# Side-chain swaps in a nanobody against a Chloroflexota cupin

A glutamate in the C-terminal loop of the target, a cupin from Chloroflexota, lies where all three complementarity-determining regions (CDRs) of the starting nanobody meet. All structures and outcomes described here are computed, not measured.

Target sequence: MVKIIKSAELELRPGGTVRFEGEAHGSGASFFHVRDIAGTGAARHVHPYPETWLVLAGRVRFTVGGQDSEAGPGDIVVAPAAVPHQFVSLGPAVLEMVCIHPSPRIVQEDLASGE

Starting nanobody: QVQLQESGGGLVQAGGSLRLSCAASGNISRIVWMGWYRQAPGKERELVASIFRGRFINYADSVKGRFTISRDNAKNTVYLQMNSLKPEDTAVYYCAADEPSGSPRPGSLRDEPDYWGQGTQVTVSS

Predicted structure:
């Protein structure tokens, strides 16, 4: 039987990032559908699995394992397992990207930022 | 509050091996992630191997199959076994470590582990 889940039910805040954790829905994968305005994003963190980002709109600046770069619509970024990473939306357009976790549960360790 | 001390660097011929050590001391019970970075002259520092929660491991593509990261919990030491060394592996190698954050926020866009060692030179001659 097909399941249809309305993304608005999974928004972390109205009109914002959607969190889909597959275990709750009979899926083997989890994701965030990021909707970040300029200057917002994710602080340094790490997973026991690789994370793949597909950028749909806007631009993102990121650090993965000490390498800084930028990505835009259509780009795919892979943050390997056990490699800390962080990102921020550059604006002016809202960053829209899907961050794919190959796990039915999101497993994340938030890390301390430098001073 | 955490000190990291690298050792084991030196001069080696291409095809040779070295084992780097990173001994951690101080209030180390909260360390959740450790990694080895390297920086060659004129290049950006790069993460070459990491270990998360003592068991999840990553290697940069340039070193896969040649380098092995491991941990000795009794000595609080992480090792980097480097085999089949190439001249392009010549760099200063740094050990780094992180603790969990209770209040994460977007900070610097730089990859800034909580703790760094002072580095050890590895030189691979042809």
């Amino acid at each position: 039987m097909v399941k249809i889940i309305k993304s608005a039910e999974l928004e972390l805040r109205p009109g914002g990032t959607v969190r889909f954790e597959g275990e709750a829905h009979g899926s083997g994968a989890s994701f965030f559908h990021v909707r970040d305005i300029a200057g917002t994003g994710a602080a340094r963190h790490v997973h026991p699995y690789p994370e793949t980002w597909l950028v749909l709109a806007g631009r993102v600046r990121f650090t993965v394992g000490g390498q800084d770069s930028e990505a835009g619509p259509g780009d795919i970024v892979v943050a390997p397992a056990a490699v800390p990473h962080q990102f921020v939306s550059l604006g002016p357009a809202v960053l829209e990207m899907v961050c794919i976790h190959p796990s039915p549960r999101i497993v994340q360790e938030d890390l301390a930022s430098g001073e | 509050q955490v000190q990291l001390q690298e050792s084991g660097g030196g001069l080696v011929q291409a095809g040779g091996s070295l084992r780097l050590s990173c001994a951690a001391s101080g209030n180390i019970s909260r360390i959740v992630w450790m990694g080895w970075y390297r920086q060659a002259p004129g290049k950006e520092r790069e993460l070459v191997a990491s270990i998360f929660r003592g068991r999840f491991i990553n290697y940069a593509d340039s070193v896969k199959g040649r380098f092995t990261i491991s941990r000795d919990n009794a000595k609080n030491t992480v090792y980097l076994q480097m085999n089949s060394l190439k001249p392009e592996d010549t760099a200063v190698y740094y050990c780094a470590a992180d603790e969990p954050s209770g209040s994460p926020r977007p900070g610097s866009l730089r990859d800034e582990p909580d703790y760094w060692g002072q580095g050890t030179q590895v030189t691979v001659s042809s």

Numbering is sequential along each chain rather than by an antibody scheme, and residues belong to the binder unless labelled as the target's. The glutamate, target E109, forms a salt bridge with R53 and contacts V32, F52 and P100. Nearby, W33 and S50 hydrogen-bond to the backbone of target A82, and D98 pairs with target R44. Each round modifies the current lead, initially the starting nanobody.

## Round 1: F52L

Applied to the current lead, F52L is predicted to be binding-neutral, and it is not kept. In CDR2, F52 rests against target V46, H47, P48, A82 and E109. Leucine retains only target V46 and P48, and P100 loses target E109, suggesting that the remaining hydrophobic contact is enough here.

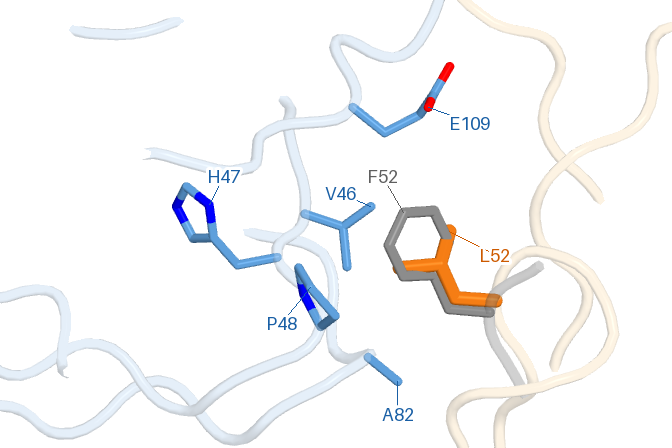
F52L beside target V46, H47, P48, A82 and E109, with the old side chain gray, the new one orange and target residues blue. The close-ups each come from a single predicted structure, whose polar contacts are dashed; a bond that most other predictions lack is treated as absent in the text.

## Round 2: W33M, L109V, E112S

With W33M, L109V and E112S, the binder is predicted to fall far short of the current lead. It adopts a different pose. Position 33 in CDR1 gives up target A82 and P84 and only grazes target G39 and T40, while CDR3 positions 109 and 112 move from target V88 and R44 toward target P14 and R13. Methionine cannot replace the indole's hydrogen bond, a plausible cause that is not tested alone.

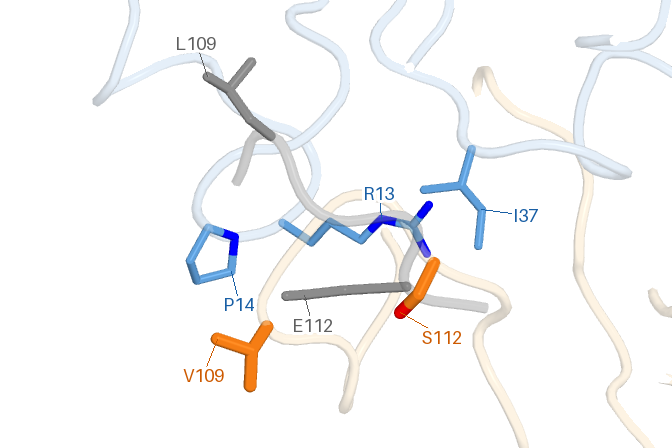
L109V and E112S near target R13, P14 and I37, with the old binder laid onto the new pose.

## Round 3: V32N, S101M, E112H

For V32N, S101M and E112H, predicted binding is much lower. Previously V32 touched target E109, S101 bonded backbone to backbone with target D110, and E112 skimmed target R44. The variant has no reliable placement, so contacts cannot identify the responsible swap.

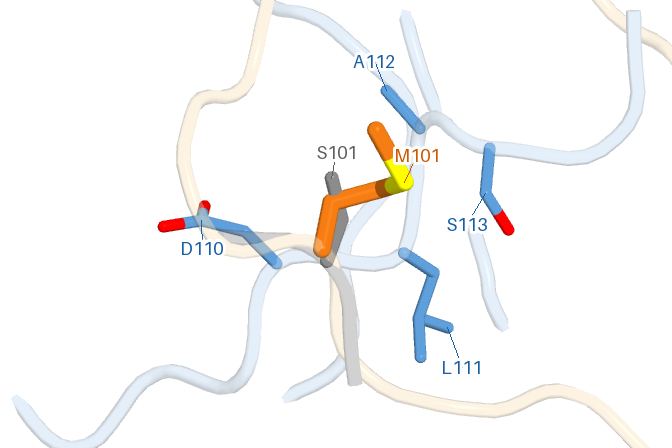
S101M with target D110, L111, A112 and S113.

## Round 4: F56L, S108K, P113G

There is reason to expect that F56L, S108K and P113G make binding much weaker. In the lead, F56 lies against target P48 and P113 against target R44, while S108 has no stable partner. No dependable complex emerges, perhaps because glycine loosens CDR3 or leucine covers less of the target proline.

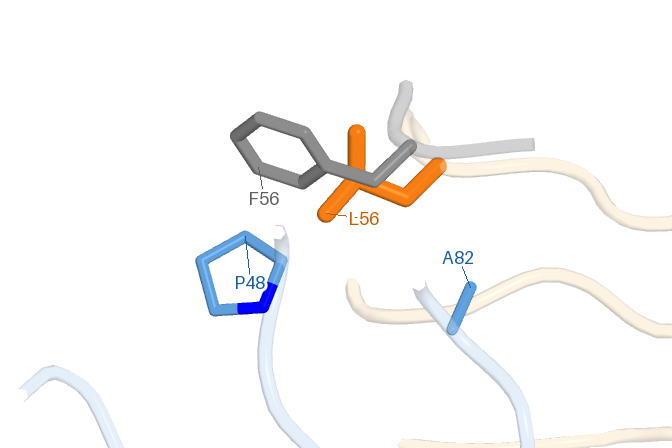
F56L with target P48 and A82.

## Round 5: S50W, S101Y, D111L

The S50W, S101Y, D111L variant is predicted to bind far less avidly than the current lead. Large aromatics replace serines that bond to the target backbone at A82 and D110, and leucine replaces the aspartate touching target T63. Crowding is plausible, although the resulting pose is too uncertain to show it.

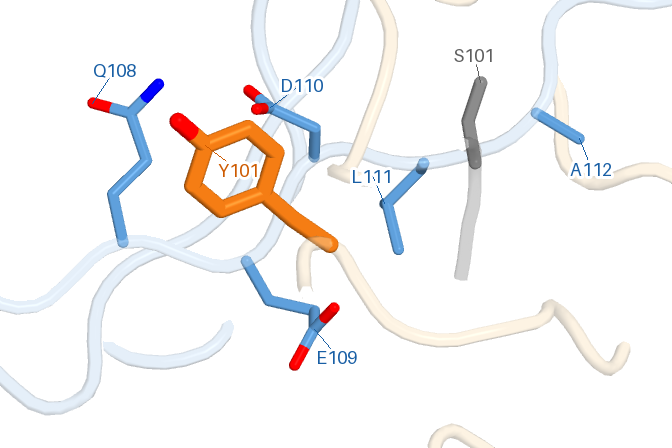
S101Y laid onto the earlier pose, beside target Q108 through A112.

## Round 6: F52L, R53G, L109P

The prediction for F52L, R53G and L109P is strongly unfavorable, with no settled binding mode. Glycine cannot form the salt bridge to target E109, and proline constrains the backbone where L109 met target V88. Since F52L alone is neutral, the other swaps or the combination probably account for the loss.

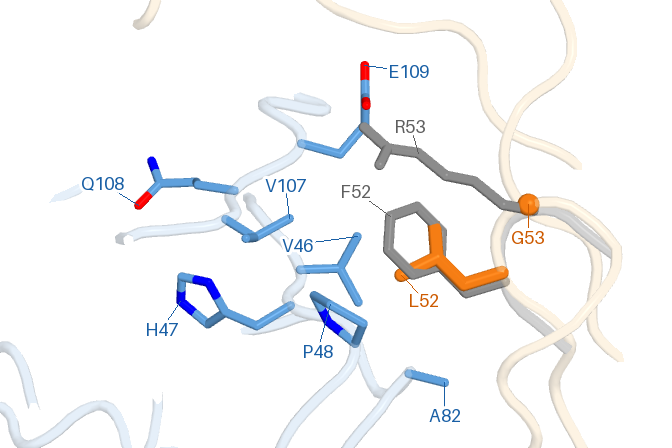
F52L and R53G with target V46, H47, P48, A82 and E109.

## Round 7: V32N, L109H, P113Q

Applied to the current lead, V32N, L109H and P113Q strongly disfavor predicted binding. The original nonpolar side chains contact target E109, V88 and R44, respectively. Polar replacements may be costlier to bury, but their contacts cannot be reliably modelled.

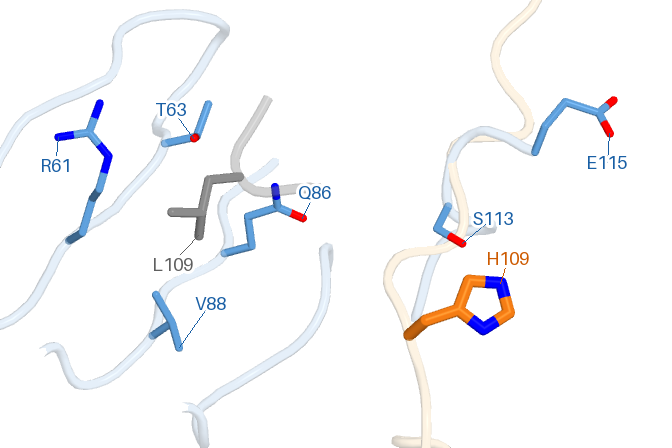
L109H laid onto the earlier pose, near target R61, T63, Q86 and V88.

## Round 8: F52H, D111E, E112I

With F52H, D111E and E112I, the binder is expected to underperform the current lead by a wide margin. Histidine brings polarity to the patch at target V46 and P48, which accepts phenylalanine or leucine. The other swaps alter acidic residues beside target T63 and R44. Without a credible pose, these effects cannot be separated.

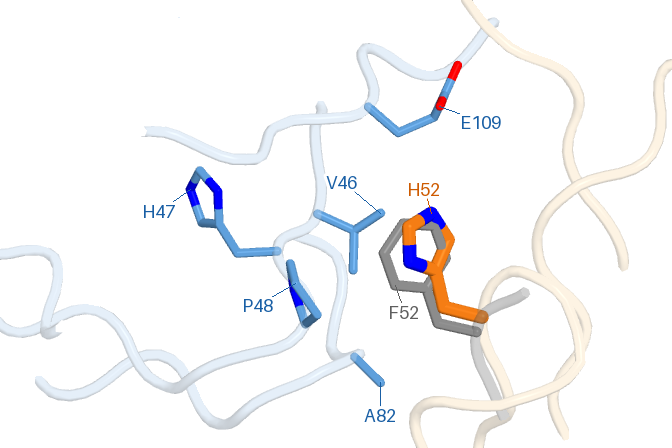
F52H with target V46, H47, P48, A82 and E109.

## Round 9: S50M

For S50M alone, predicted binding is much lower, and the binder no longer docks convincingly. Methionine is longer than this CDR2 serine and lacks a hydroxyl to bond with the backbone of target A82. The position therefore appears to need small size, hydrogen bonding or both, consistent with round 5.

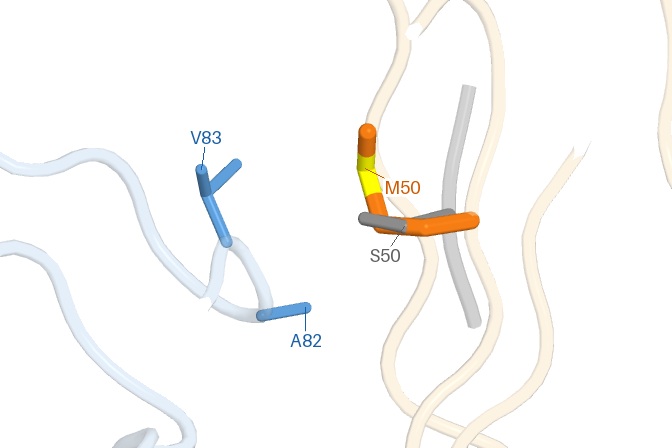
S50M with target A82 and V83.

## Round 10: R53G, P104Y, D111N

R53G, P104Y and D111N are expected to make binding much weaker. P104 and D111 previously touched target D110 and T63, and the variant's placement is unresolved. Removal of the arginine that pairs with target E109 is shared with round 6, making it a suspect, though neither round isolates it.

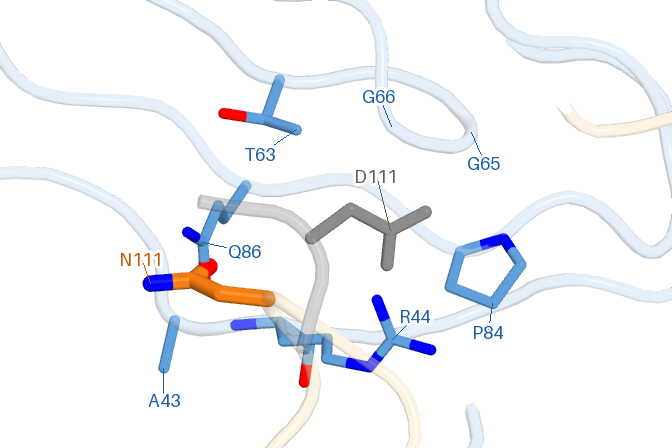
D111N laid onto the earlier pose, near target R44, T63, P84 and Q86.

## Round 11: G107Y

The G107Y variant is predicted to bind more avidly than the current lead, and replaces it. This CDR3 glycine had no persistent contact, whereas tyrosine lies along the target strand at Q86, F87 and V88. D114 also gains target A112, while L109 relinquishes target V88. The broad ring probably helps by covering strand surface that glycine cannot reach.

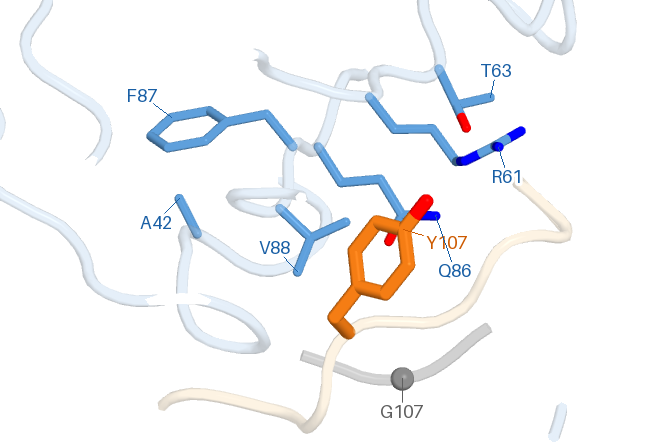
G107Y with target A42, R61, T63, Q86, F87 and V88.

## Round 12: S50F, I57W, L109Y

S50F, I57W and L109Y are computed to be strongly unfavorable, leaving no well-defined complex. In the lead, I57 only brushes target A81 and A82, as L109 does target Q86. S50F again substitutes bulk for the serine bonded to target A82, which may suffice to explain the loss, given round 9.

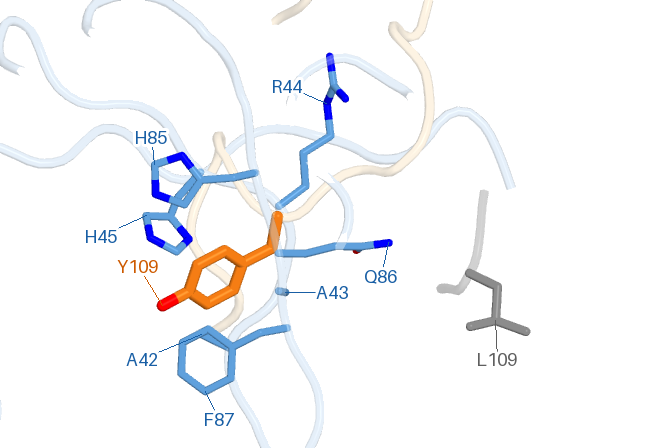
L109Y laid onto the earlier pose, near target A42 through H45 and H85 through F87.

## Round 13: N58Y, S101A, R110N

Applied to the current lead, N58Y, S101A and R110N favor predicted binding, and all are carried forward. In CDR2, Y58 keeps target V83 and adds target P80, a suitable partner for an aromatic ring. A101 loses target A112 but preserves the backbone bond to target D110, which needs no hydroxyl.

N110 gives up the salt bridge that R110 had by now formed with target E115, and D111 leaves target T63. Meanwhile R105 gains contact with target A43 and S113 and bonds to the backbone of target L111. The gains apparently outweigh the losses, but no single swap can be credited.

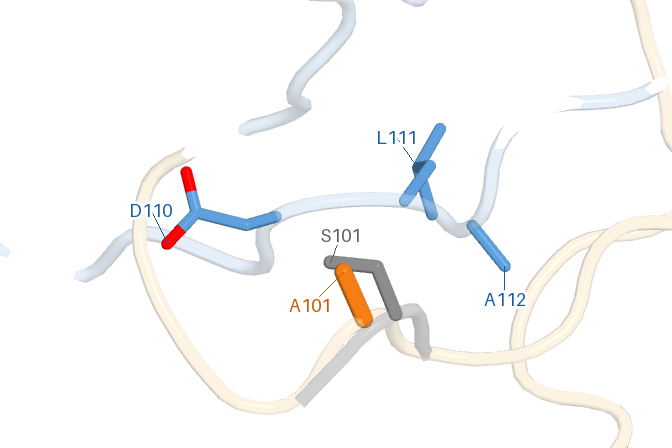
S101A with target D110, L111 and A112.

## Round 14: L109D, N110D, D114Q

With L109D, N110D and D114Q, the binder is predicted to outperform the current lead and becomes the new one. L109 no longer had a regular partner, whereas D109 forms a salt bridge with target R61, and S108 gains a backbone hydrogen bond to target Q86. Position 114 trades contact with target A112 and a bond to the backbone of target G114 for contact with target S113. The new charge pair may drive the gain, even though binder D110 sits near the like charge of target E115.

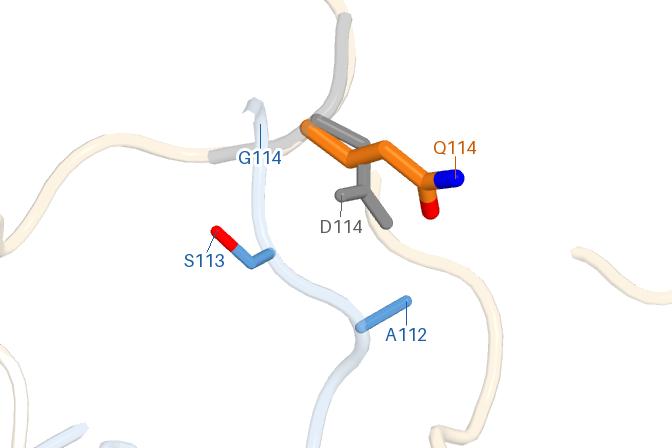
D114Q with target A112, S113 and G114.

## Round 15: P100E, A101V, R105I

For P100E, A101V and R105I, predicted binding is much lower. E100 still contacts target E109 but now sets acid against acid. I105 lacks arginine's bond to the backbone of target L111, loses target S113 and scarcely reaches target A43. V101 keeps its backbone bond and adds target A112. Elsewhere, D111 gains target Q86, while L47 and P113 lose target G65 and R44. Repulsion and the missing arginine contacts are both plausible causes.

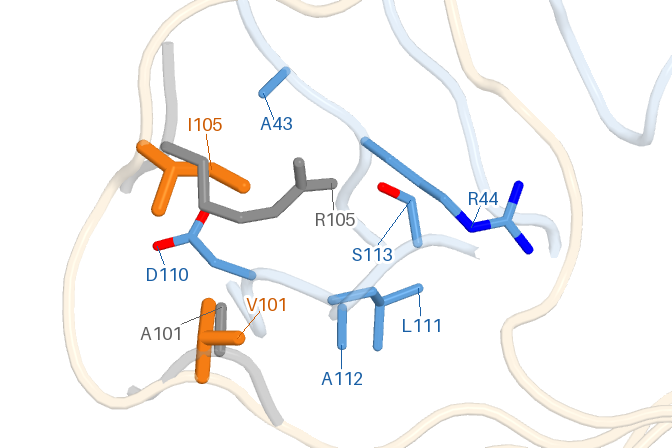
A101V and R105I with target A43, R44 and D110 through S113.

## Round 16: R53K, Y58L, D110T

There is reason to expect that R53K, Y58L and D110T make binding much weaker. Yet K53 retains the salt bridge to target E109, L58 still meets target P80 and V83, and T110 removes the like charge near target E115. S108 loses its bond to target Q86, but D111 gains one to target S113, and Q114 reaches target A112. These contacts do not explain so large a drop.

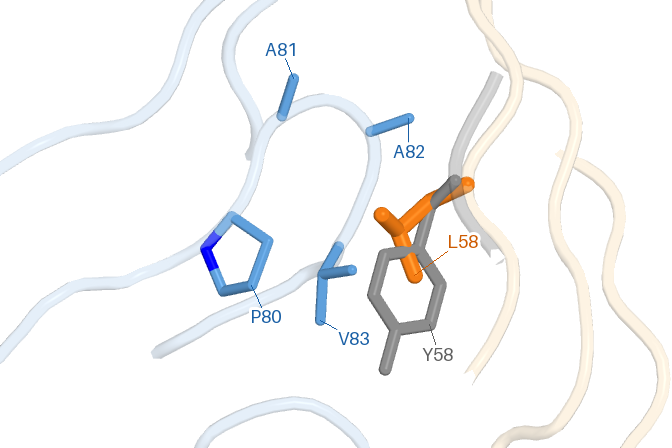
Y58L with target P80, A81, A82 and V83.

## Round 17: P104A

The P104A variant is predicted to bind about as well as the current lead, which stays unchanged. Proline's packing against target D110 gives way to a hydrogen bond from the alanine backbone to the same residue, apparently an even exchange.

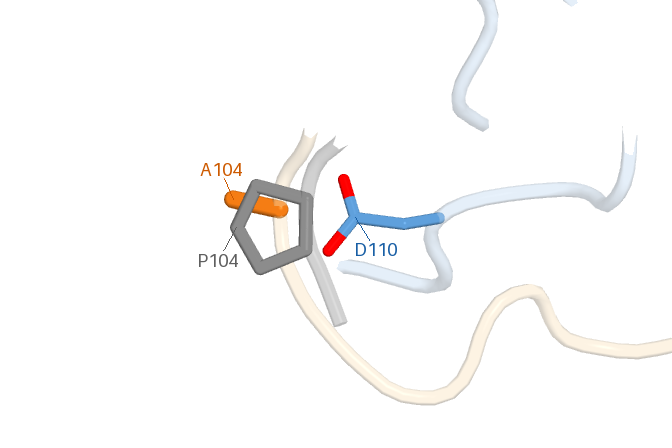
P104A with target D110.

## The resulting design and what the predictions favor

The best design is that of round 14, carrying N58Y, S101A, G107Y, L109D, R110D and D114Q. Its interface is confidently modelled, and its predicted binding is far better than that of the start.

Final nanobody: QVQLQESGGGLVQAGGSLRLSCAASGNISRIVWMGWYRQAPGKERELVASIFRGRFIYYADSVKGRFTISRDNAKNTVYLQMNSLKPEDTAVYYCAADEPAGSPRPYSDDDEPQYWGQGTQVTVSS

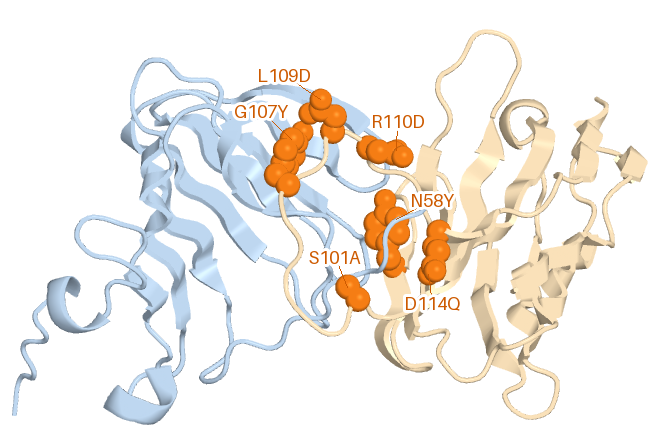
The whole final complex, with the target pale blue, the binder pale orange and side chains that differ from the start as orange spheres.

The predictions favor retaining W33 and a small hydrogen-bonding serine at position 50 against the backbone of target A82. Position 52 accepts hydrophobic phenylalanine or leucine beside target V46 and P48, while R53 and D98 complement the charges of target E109 and R44. Along the target's C-terminal loop, backbone bonding allows serine or alanine at binder position 101, and position 104 tolerates alanine.

The clearest predicted gain is tyrosine at 107, covering target Q86 through V88. Tyrosine at 58 beside target P80, aspartate at 109 opposite target R61, and arginine at 105 bonded to target L111 also appear favorable, though only on evidence from combined swaps.

Above all, the predictions argue against bulk at position 50. More tentatively, they disfavor replacing W33, R53, R105 or P113, making position 52 polar, or placing an acid at position 100 next to target E109.